Side-chain replacements in a minibinder against a bacterial DUF433 domain-containing protein

Target sequence: MAKTSPVSVRLSPELLEEIEREARRTARPASRVIQSVLKEGVRMRRCPGIVFTAGPTGRRATVAGSGIDVWEVVRVYKSCKKDFAALSKALPQLSRPQLEAALYYYGCYPDEIEDRLKSEEESFNELSSRPFMQRFRV

Starting minibinder: MDKKELAKKLKEVVKRREENGQLRENKKGAKIFPFSHKDKNYVAVIKGEKIYAVDIDTGEILVEI

Backbone model:
Amino acid sequence: MAKTSPVSVRLSPELLEEIEREARRTARPASRVIQSVLKEGVRMRRCPGIVFTAGPTGRRATVAGSGIDVWEVVRVYKSCKKDFAALSKALPQLSRPQLEAALYYYGCYPDEIEDRLKSEEESFNELSSRPFMQRFRV
Amino acid sequence: MDKKELAKKLKEVVKRREENGQLRENKKGAKIFPFSHKDKNYVAVIKGEKIYAVDIDTGEILVEI
């Protein structure tokens, strides 16, 4: 609907230097780094136990300390017909607080997670259907 | 470029996925997922006892373990 309006903020020289260093390290414009850090910071404050990690499909919400993404927990949760006990048994490596953190994040940002689920399913099906997969029939 | 390094990375990402229960089998009995190494994208394929790194664009098997 509405286009974003600019918000001005004065950054300390030390913070700006840190941002510029991150921008160079990741080969991204400093403005993109700032937007990413702010978004992630706000979400991490709202959703304890969640961090953001980089991967081949972009930055993702991940259960802290686990290597398991929120969307992956939600996929299993849905396959368990949203039965928490079944979810816990299906992902025994995650503690109850870790599972709850993932589901809380999903409750806060359902469209993001649903979009990720859709794109991941499409990617999995597309890769599975590629001609080179015929080599792996035996 | 260095197939030895790619093989090392392949083992690493497969092990991480196995430990976290993050492997998904397709209808042909293979487990697949994309991964990145040195700004290039590959597909890991696990079938039986073999593990492969495949060039995502060409389908060429670059590593077989």
């Amino acid at each position: 609907m509405a286009k974003t309006s600019p918000v001005s903020v004065r950054l300390s020289p030390e913070l700006l230097e840190e941002i510029e260093r991150e921008a160079r390290r990741t080969a991204r414009p400093a403005s993109r780094v700032i937007q990413s850090v702010l978004k992630e910071g706000v979400r991490m404050r709202r959703c304890p136990g969640i961090v953001f990690t980089a991967g081949p499909t972009g930055r993702r919400a991940t259960v802290a300390g686990s290597g398991i993404d929120v969307w992956e927990v939600v996929r299993v949760y849905k396959s368990c017909k949203k039965d928490f006990a079944a979810l816990s048994k299906a992902l025994p490596q995650l503690s109850r607080p870790q599972l709850e953190a993932a589901l809380y994040y999903y409750g806060c940002y359902p469209d993001e997670i649903e979009d990720r689920l859709k794109s991941e399913e499409e990617s999995f099906n597309e890769l599975s259907s590629r001609p080179f997969m015929q080599r792996f029939r035996v | 470029m260095d197939k030895k390094e790619l093989a090392k990375k392949l083992k690493e990402v497969v092990k991480r996925r196995e430990e976290n229960g993050q492997l998904r089998e397709n209808k042909k009995g293979a487990k697949i997922f994309p991964f990145s190494h040195k700004d290039k994208n590959y597909v890991a394929v696990i079938k039986g006892e073999k593990i492969y790194a495949v060039d995502i664009d060409t389908g060429e098997i670059l590593v077989e373990i």

All structures and outcomes described here were computed, and none has been tested in the laboratory.

1. The starting design served as the first reference, the design against which a variant was judged. The first variant carried Ile32→Arg and Val43→Leu, both in strands of the binder. Ile32 had rested against target Phe124, Leu127, Ser128 and Met133, while Val43 only grazed target Leu127 and Phe132. The variant came out far behind in the prediction and was set aside. It could not be placed on the target with confidence. A charged arginine probably suited this largely hydrophobic patch poorly, although a contribution from Leu43 could not be excluded.

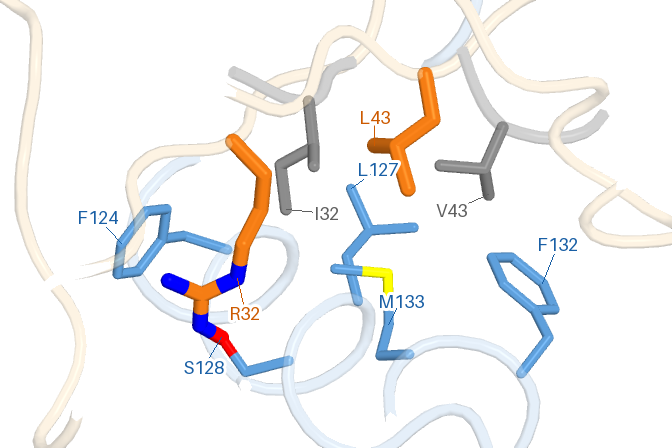
Ile32→Arg and Val43→Leu beside target Phe124, Leu127, Ser128, Phe132 and Met133, with old side chains in gray, new ones in orange and target residues in blue. In every panel, a dashed line is a polar contact in that particular model; the discussion ignores those that don't recur across predictions.

2. Ala30→Pro altered a binder loop residue that had made glancing contact with target Met133. This variant scored below the reference and was dropped. No reliable binding arrangement emerged for it. Proline restricts the backbone and lacks an amide hydrogen, so it may have disturbed the loop leading into the strand that carries Ile32.

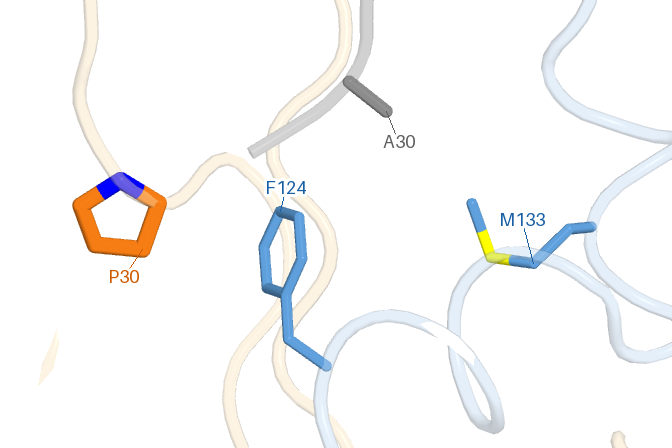
Ala30→Pro laid onto the reference's pose, with target Phe124 and Met133.

3. Gly21→Tyr and Ile56→Val were made together in two binder loops. Gly21 had just brushed target Gln93, and Ile56 had lain against target Leu127 while its backbone hydrogen-bonded to target Arg130. The variant scored about level with the reference, which stayed in place. Tyr21 reached target Ala90 and Pro92, whereas the shorter Val56 kept the backbone bond but lost Leu127. Elsewhere, binder Lys28 and Val43 picked up contacts and Val45 left target Met133. Gains and losses may have cancelled, or none may have mattered much.

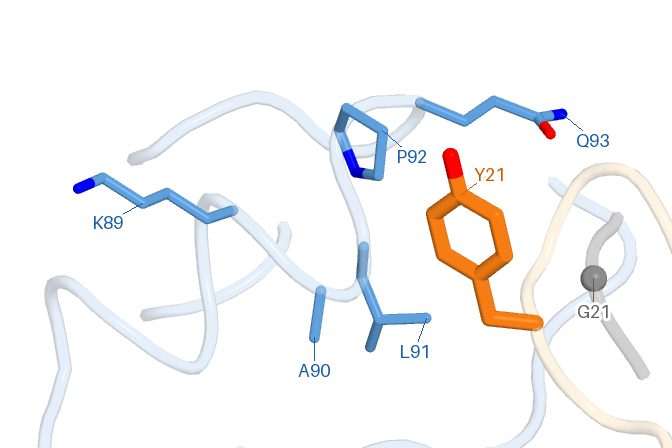
Gly21→Tyr beside the target stretch from Lys89 to Gln93.

4. Glu25→Val replaced an acidic binder loop residue that had scarcely met target Phe124. The replacement was computed to be unfavorable and was not kept. The position of this variant on the target was uncertain, and so slight an original contact did not explain why. Possibly the loop tolerated a hydrophobic, β-branched side chain poorly, or benefited from the negative charge among its many basic neighbors.

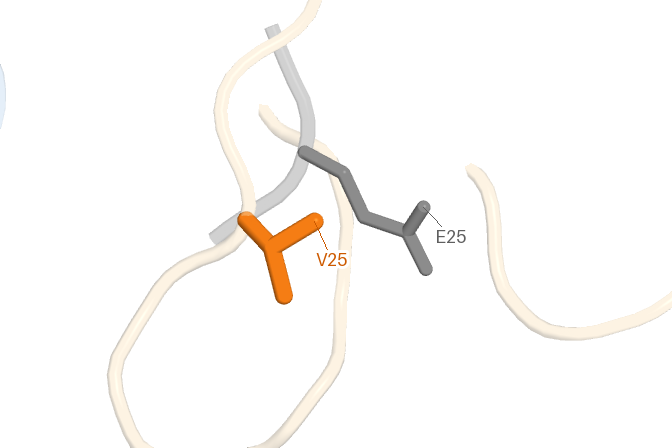
Glu25→Val, with no target residue near enough to be drawn.

5. Arg24→Met and Ile56→Asp changed the charge of two binder loops. Arg24 had formed a salt bridge with target Glu121 and leaned on Phe124, but it also lay close to the like-charged target Arg75. Ile56 had touched target Leu127 and made its backbone bond to Arg130. The pair outperformed the reference in silico, and this variant became the new reference. Met24 gave up the salt bridge and packed against both Arg75 and Phe124. Asp56 lost Leu127, kept the backbone bond and added a salt bridge to Arg130. Both replacements plausibly suited the target's arginines, one by removing a repulsion and the other by supplying an opposite charge, but their shares of the gain could not be separated.

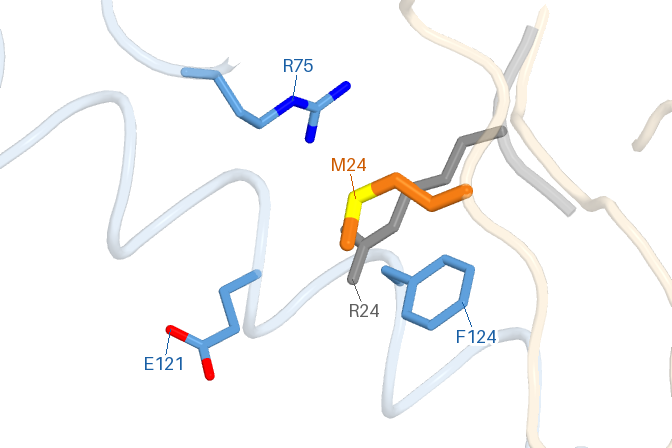
Arg24→Met with target Arg75, Glu121 and Phe124.

6. Val43→Ile lengthened a binder strand residue that, in the current reference, sat against target Leu127 and Phe132. The prediction was essentially unchanged, and Val43 was retained. Isoleucine touched the same two residues, while binder Ile32 lost its contact with target Ser128. The extra carbon apparently fitted but found nothing new to cover.

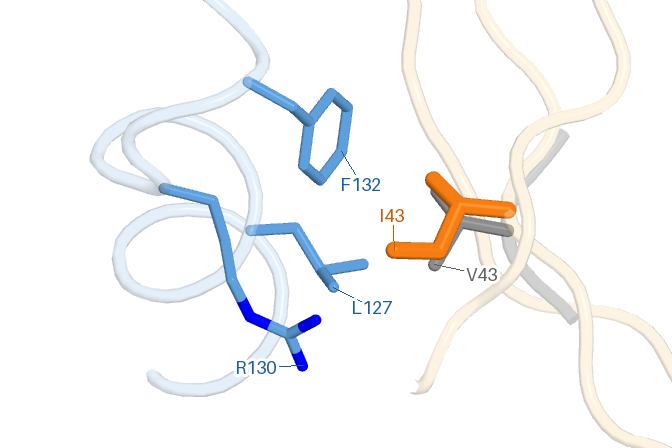
Val43→Ile with target Leu127, Arg130 and Phe132.

7. Lys28→Met removed a positive charge from a binder loop, where the lysine had lightly touched target Arg137. This variant came out ahead in the prediction and took over as the reference. Met28 settled against target Met133 and Arg137. Elsewhere, binder Arg16 gained a salt bridge to target Glu72 and binder Asn26 regained packing against target Ser128, while binder Val45 lost Met133. Methionine has roughly the reach of lysine without its charge, so it could probably lie along the arginine and cover the neighboring hydrophobic surface without being repelled.

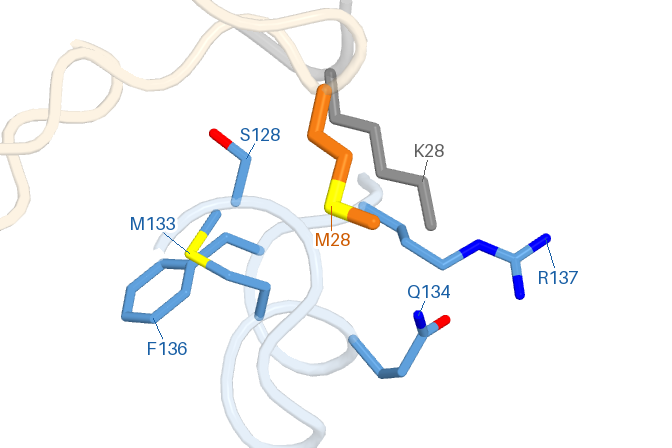
Lys28→Met with target Ser128, Met133, Gln134, Phe136 and Arg137.

8. Gly21→Val, Gln22→Asn and Glu25→Val all fell in one binder loop. Gly21 had skimmed target Val76 and Leu91, and Glu25 had skimmed target Phe124. Gln22 had been more closely engaged, packing against target Glu72 and hydrogen-bonding to that residue's backbone and to target Arg75. The variant scored far below the reference and was discarded. Val21 now touched Glu72 and Val25 remained marginal, but Asn22 held only a bond from its own backbone to Arg75. The salt bridge between binder Arg16 and Glu72 also disappeared. Asparagine was perhaps too short to reproduce the glutamine's interactions, though Val25 had already been unfavorable alone and the blame could not be assigned to one position.

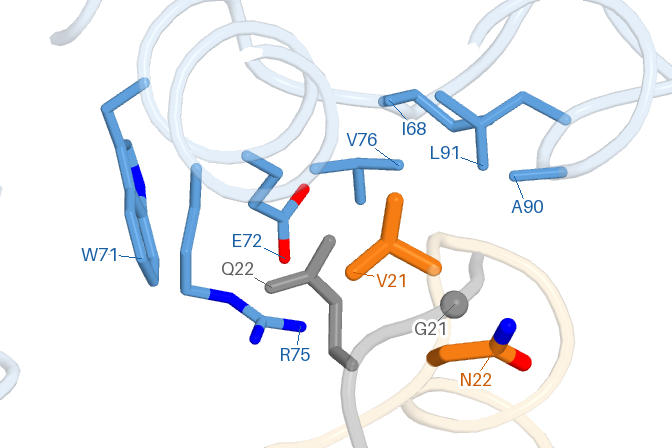
Gln22→Asn and Gly21→Val with target residues including Glu72, Arg75, Val76 and Leu91.

9. Gly59→Ala added a methyl group to a binder loop residue that had been in faint contact with target Phe132. The replacement was computed to be favorable and was carried into the reference. Ala59 packed against Phe132, and no other contact changed. The methyl group likely filled a small space beside the aromatic ring, and it may also have made the loop less flexible.

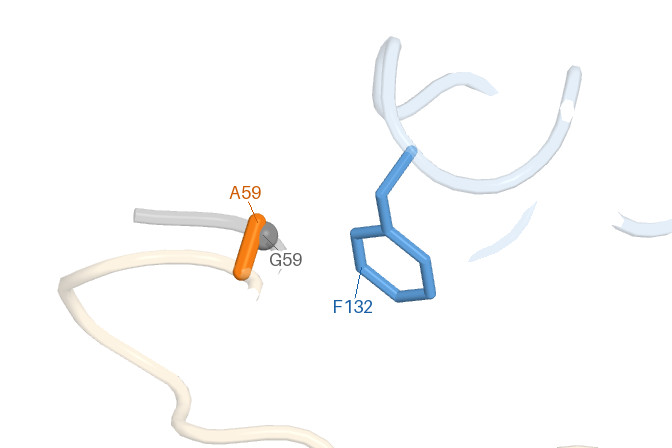
Gly59→Ala with target Phe132.

10. Pro34→His and Tyr52→Lys changed two binder strands. Pro34 had lain against target Leu127, and Tyr52 against target Phe136. The variant came out neither ahead nor behind, so the reference stood. His34 kept Leu127 and added a hydrogen bond to target Arg130, and Lys52 still touched Phe136, presumably through its aliphatic stem. Both positions seemed tolerant, unless opposing effects offset each other. An added hydrogen bond was evidently no guarantee of improvement.

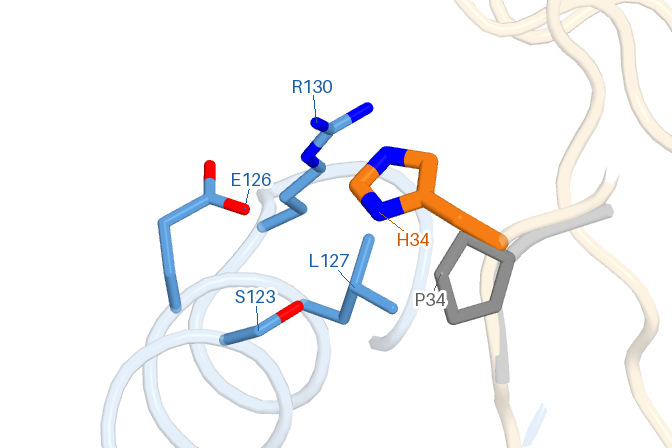
Pro34→His with target Ser123, Glu126, Leu127 and Arg130.

11. Val54→Phe enlarged a binder strand residue that had touched target Phe132, and Ile61→Gly removed a binder loop side chain that had rested on target Arg135. The combination underperformed in silico and was not adopted. Phe54 spread across Phe132, Arg135 and Phe136, and binder Lys47 also came to pack against Phe136, but Gly61 had no lasting contact with the target. The ring may have crowded the site, or the glycine may have loosened the binder's own structure. Either way, the wider reach of Phe54 did not produce a better design.

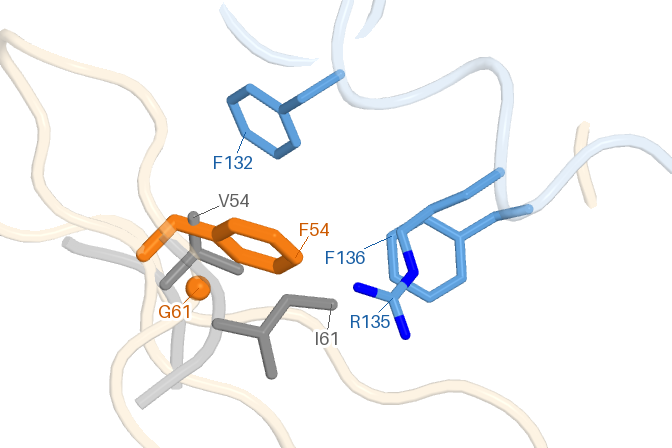
Val54→Phe and Ile61→Gly with target Phe132, Arg135 and Phe136.

12. Ala30→Val returned to the binder loop position that only just reached target Met133. It made no appreciable difference in silico, and the reference kept its alanine. Val30 did pack against Met133, but that extra contact was apparently worth little by itself. The result suggested that the earlier difficulty with proline had come from its backbone constraints more than its size.

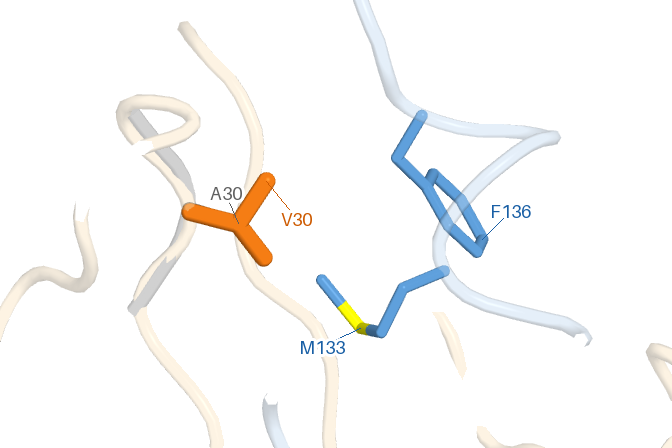
Ala30→Val with target Met133 and Phe136.

13. Gln22→Tyr was combined with Met24→Arg, which restored the starting residue at that binder loop position. Gln22 had hydrogen-bonded to target Arg75 and the backbone of target Glu72, and Met24 had packed against Arg75 and target Phe124. The variant was computed to be strongly unfavorable, and neither replacement was kept. Tyr22 leaned on Arg75 but made neither hydrogen bond. Arg24 recovered its salt bridge to target Glu121, along with its closeness to the like-charged Arg75. The lost bonds and the renewed repulsion could both have contributed.

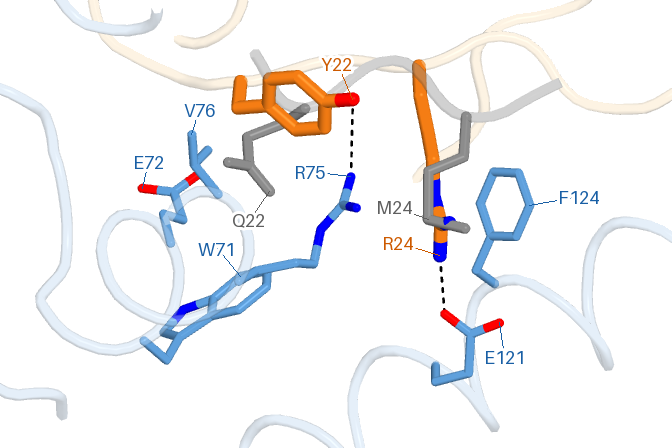
Gln22→Tyr and Met24→Arg with target residues including Glu72, Arg75, Glu121 and Phe124.

14. Glu19→Asp shortened a residue in the binder's first helix whose backbone had hydrogen-bonded to target Gln93. The variant scored much the same as the reference and did not displace it. Asp19 made the same bond. Since that interaction used the backbone and the charge was conserved, side-chain length probably mattered little.

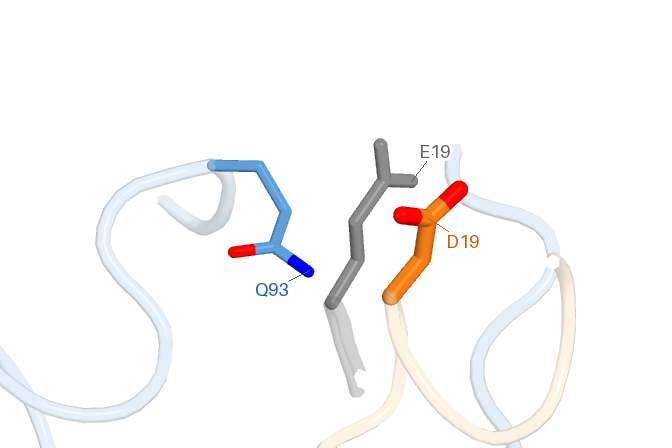
Glu19→Asp with target Gln93.

15. Gln22→Lys, Val43→Phe and Ile61→Trp placed larger side chains at three binder positions. Gln22 had engaged target Glu72 and Arg75, Val43 had touched target Leu127 and Phe132, and Ile61 had touched target Arg135. The variant underperformed by a wide margin in silico, leaving the reference as it was. Phe43 additionally reached target Arg130, and Trp61 spanned Phe132, Arg135 and Phe136. Binder Met24 and Met28 also gained contacts. However, Lys22 retained only a backbone bond to Arg75, and the binder's helix lost its hydrogen bonds to target Gly67 and Gln93. Lysine may have been repelled by Arg75, or the two aromatic rings may have shifted the binder. Every variant that replaced Gln22 had fared much worse, although each carried other replacements too.

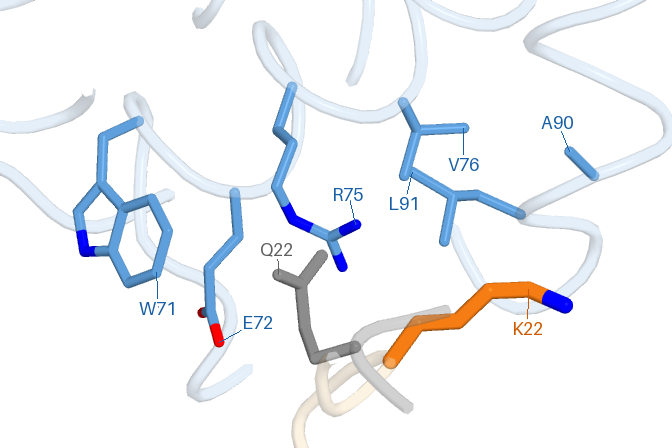
Gln22→Lys with target residues including Trp71, Glu72, Arg75 and Val76.

16. Glu19→Asp, Glu25→Asp and Ala30→Val were introduced together. In the binder's helix, Glu19 had made the backbone bond to target Gln93, and in the loop, Glu25 and Ala30 had grazed target Phe124 and Met133, respectively. This variant scored above the reference, and all three replacements were kept. Asp19 preserved the bond, Asp25 stayed at the margin of Phe124, and Val30 packed against Met133. Binder Arg16 gained a salt bridge to target Asp69, and binder Ile32 extended to target Phe132. Asp19 and Val30 had each been neutral alone, which pointed to Asp25 or to a joint effect, but Asp25 was never tried separately. Unlike valine, it retained the negative charge at position 25, and it may have helped shape the loop.

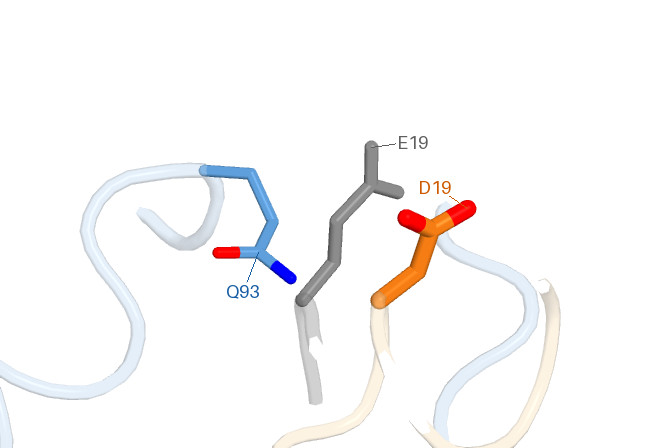
Glu19→Asp with target Gln93.

Variant 16 was the best design overall. It came out far ahead of the starting design in the prediction, with a confidently modelled interface, and carried Glu19→Asp, Arg24→Met, Glu25→Asp, Lys28→Met, Ala30→Val, Ile56→Asp and Gly59→Ala.

Final minibinder: MDKKELAKKLKEVVKRREDNGQLMDNKMGVKIFPFSHKDKNYVAVIKGEKIYAVDDDTAEILVEI

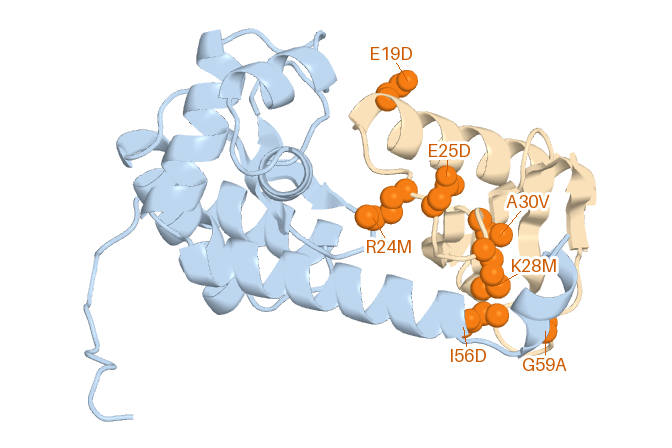
The whole final complex, with the target in pale blue, the binder in pale orange and the side chains that differ from the start as orange spheres.

For this target, the predictions favored compact, nonpolar side chains over the patch formed by target Phe124, Leu127, Phe132, Met133 and Phe136. Binder Ile32 lay at its center, supported by Val30, Pro34, Val43, Val45, Tyr52, Val54 and Ala59. A single methyl group at position 59 was computed to help, whereas slightly larger side chains at 30 or 43 were neutral on their own.

Around that patch, the predictions favored side chains compatible with the target's arginines: uncharged methionines at binder positions 24 and 28, beside target Arg75 and Arg137, and aspartate at 56, facing target Arg130. Of these, only Met28 was tested alone. They also favored keeping binder Gln22 for its hydrogen bonds to target Glu72 and Arg75, and an acidic residue at binder position 25. Binder Arg16 and Asn20, which engaged the target from Gly67 to Glu72, and binder Asn26, which bonded to target Ser128, were part of the modelled interface but were never varied.

The predictions argued against proline at binder position 30 and valine at 25. With less certainty, because these replacements came in combinations, they also argued against a charge at 32, positive side chains at 22 or 24, large aromatic rings at 43, 54 or 61, and glycine at 61.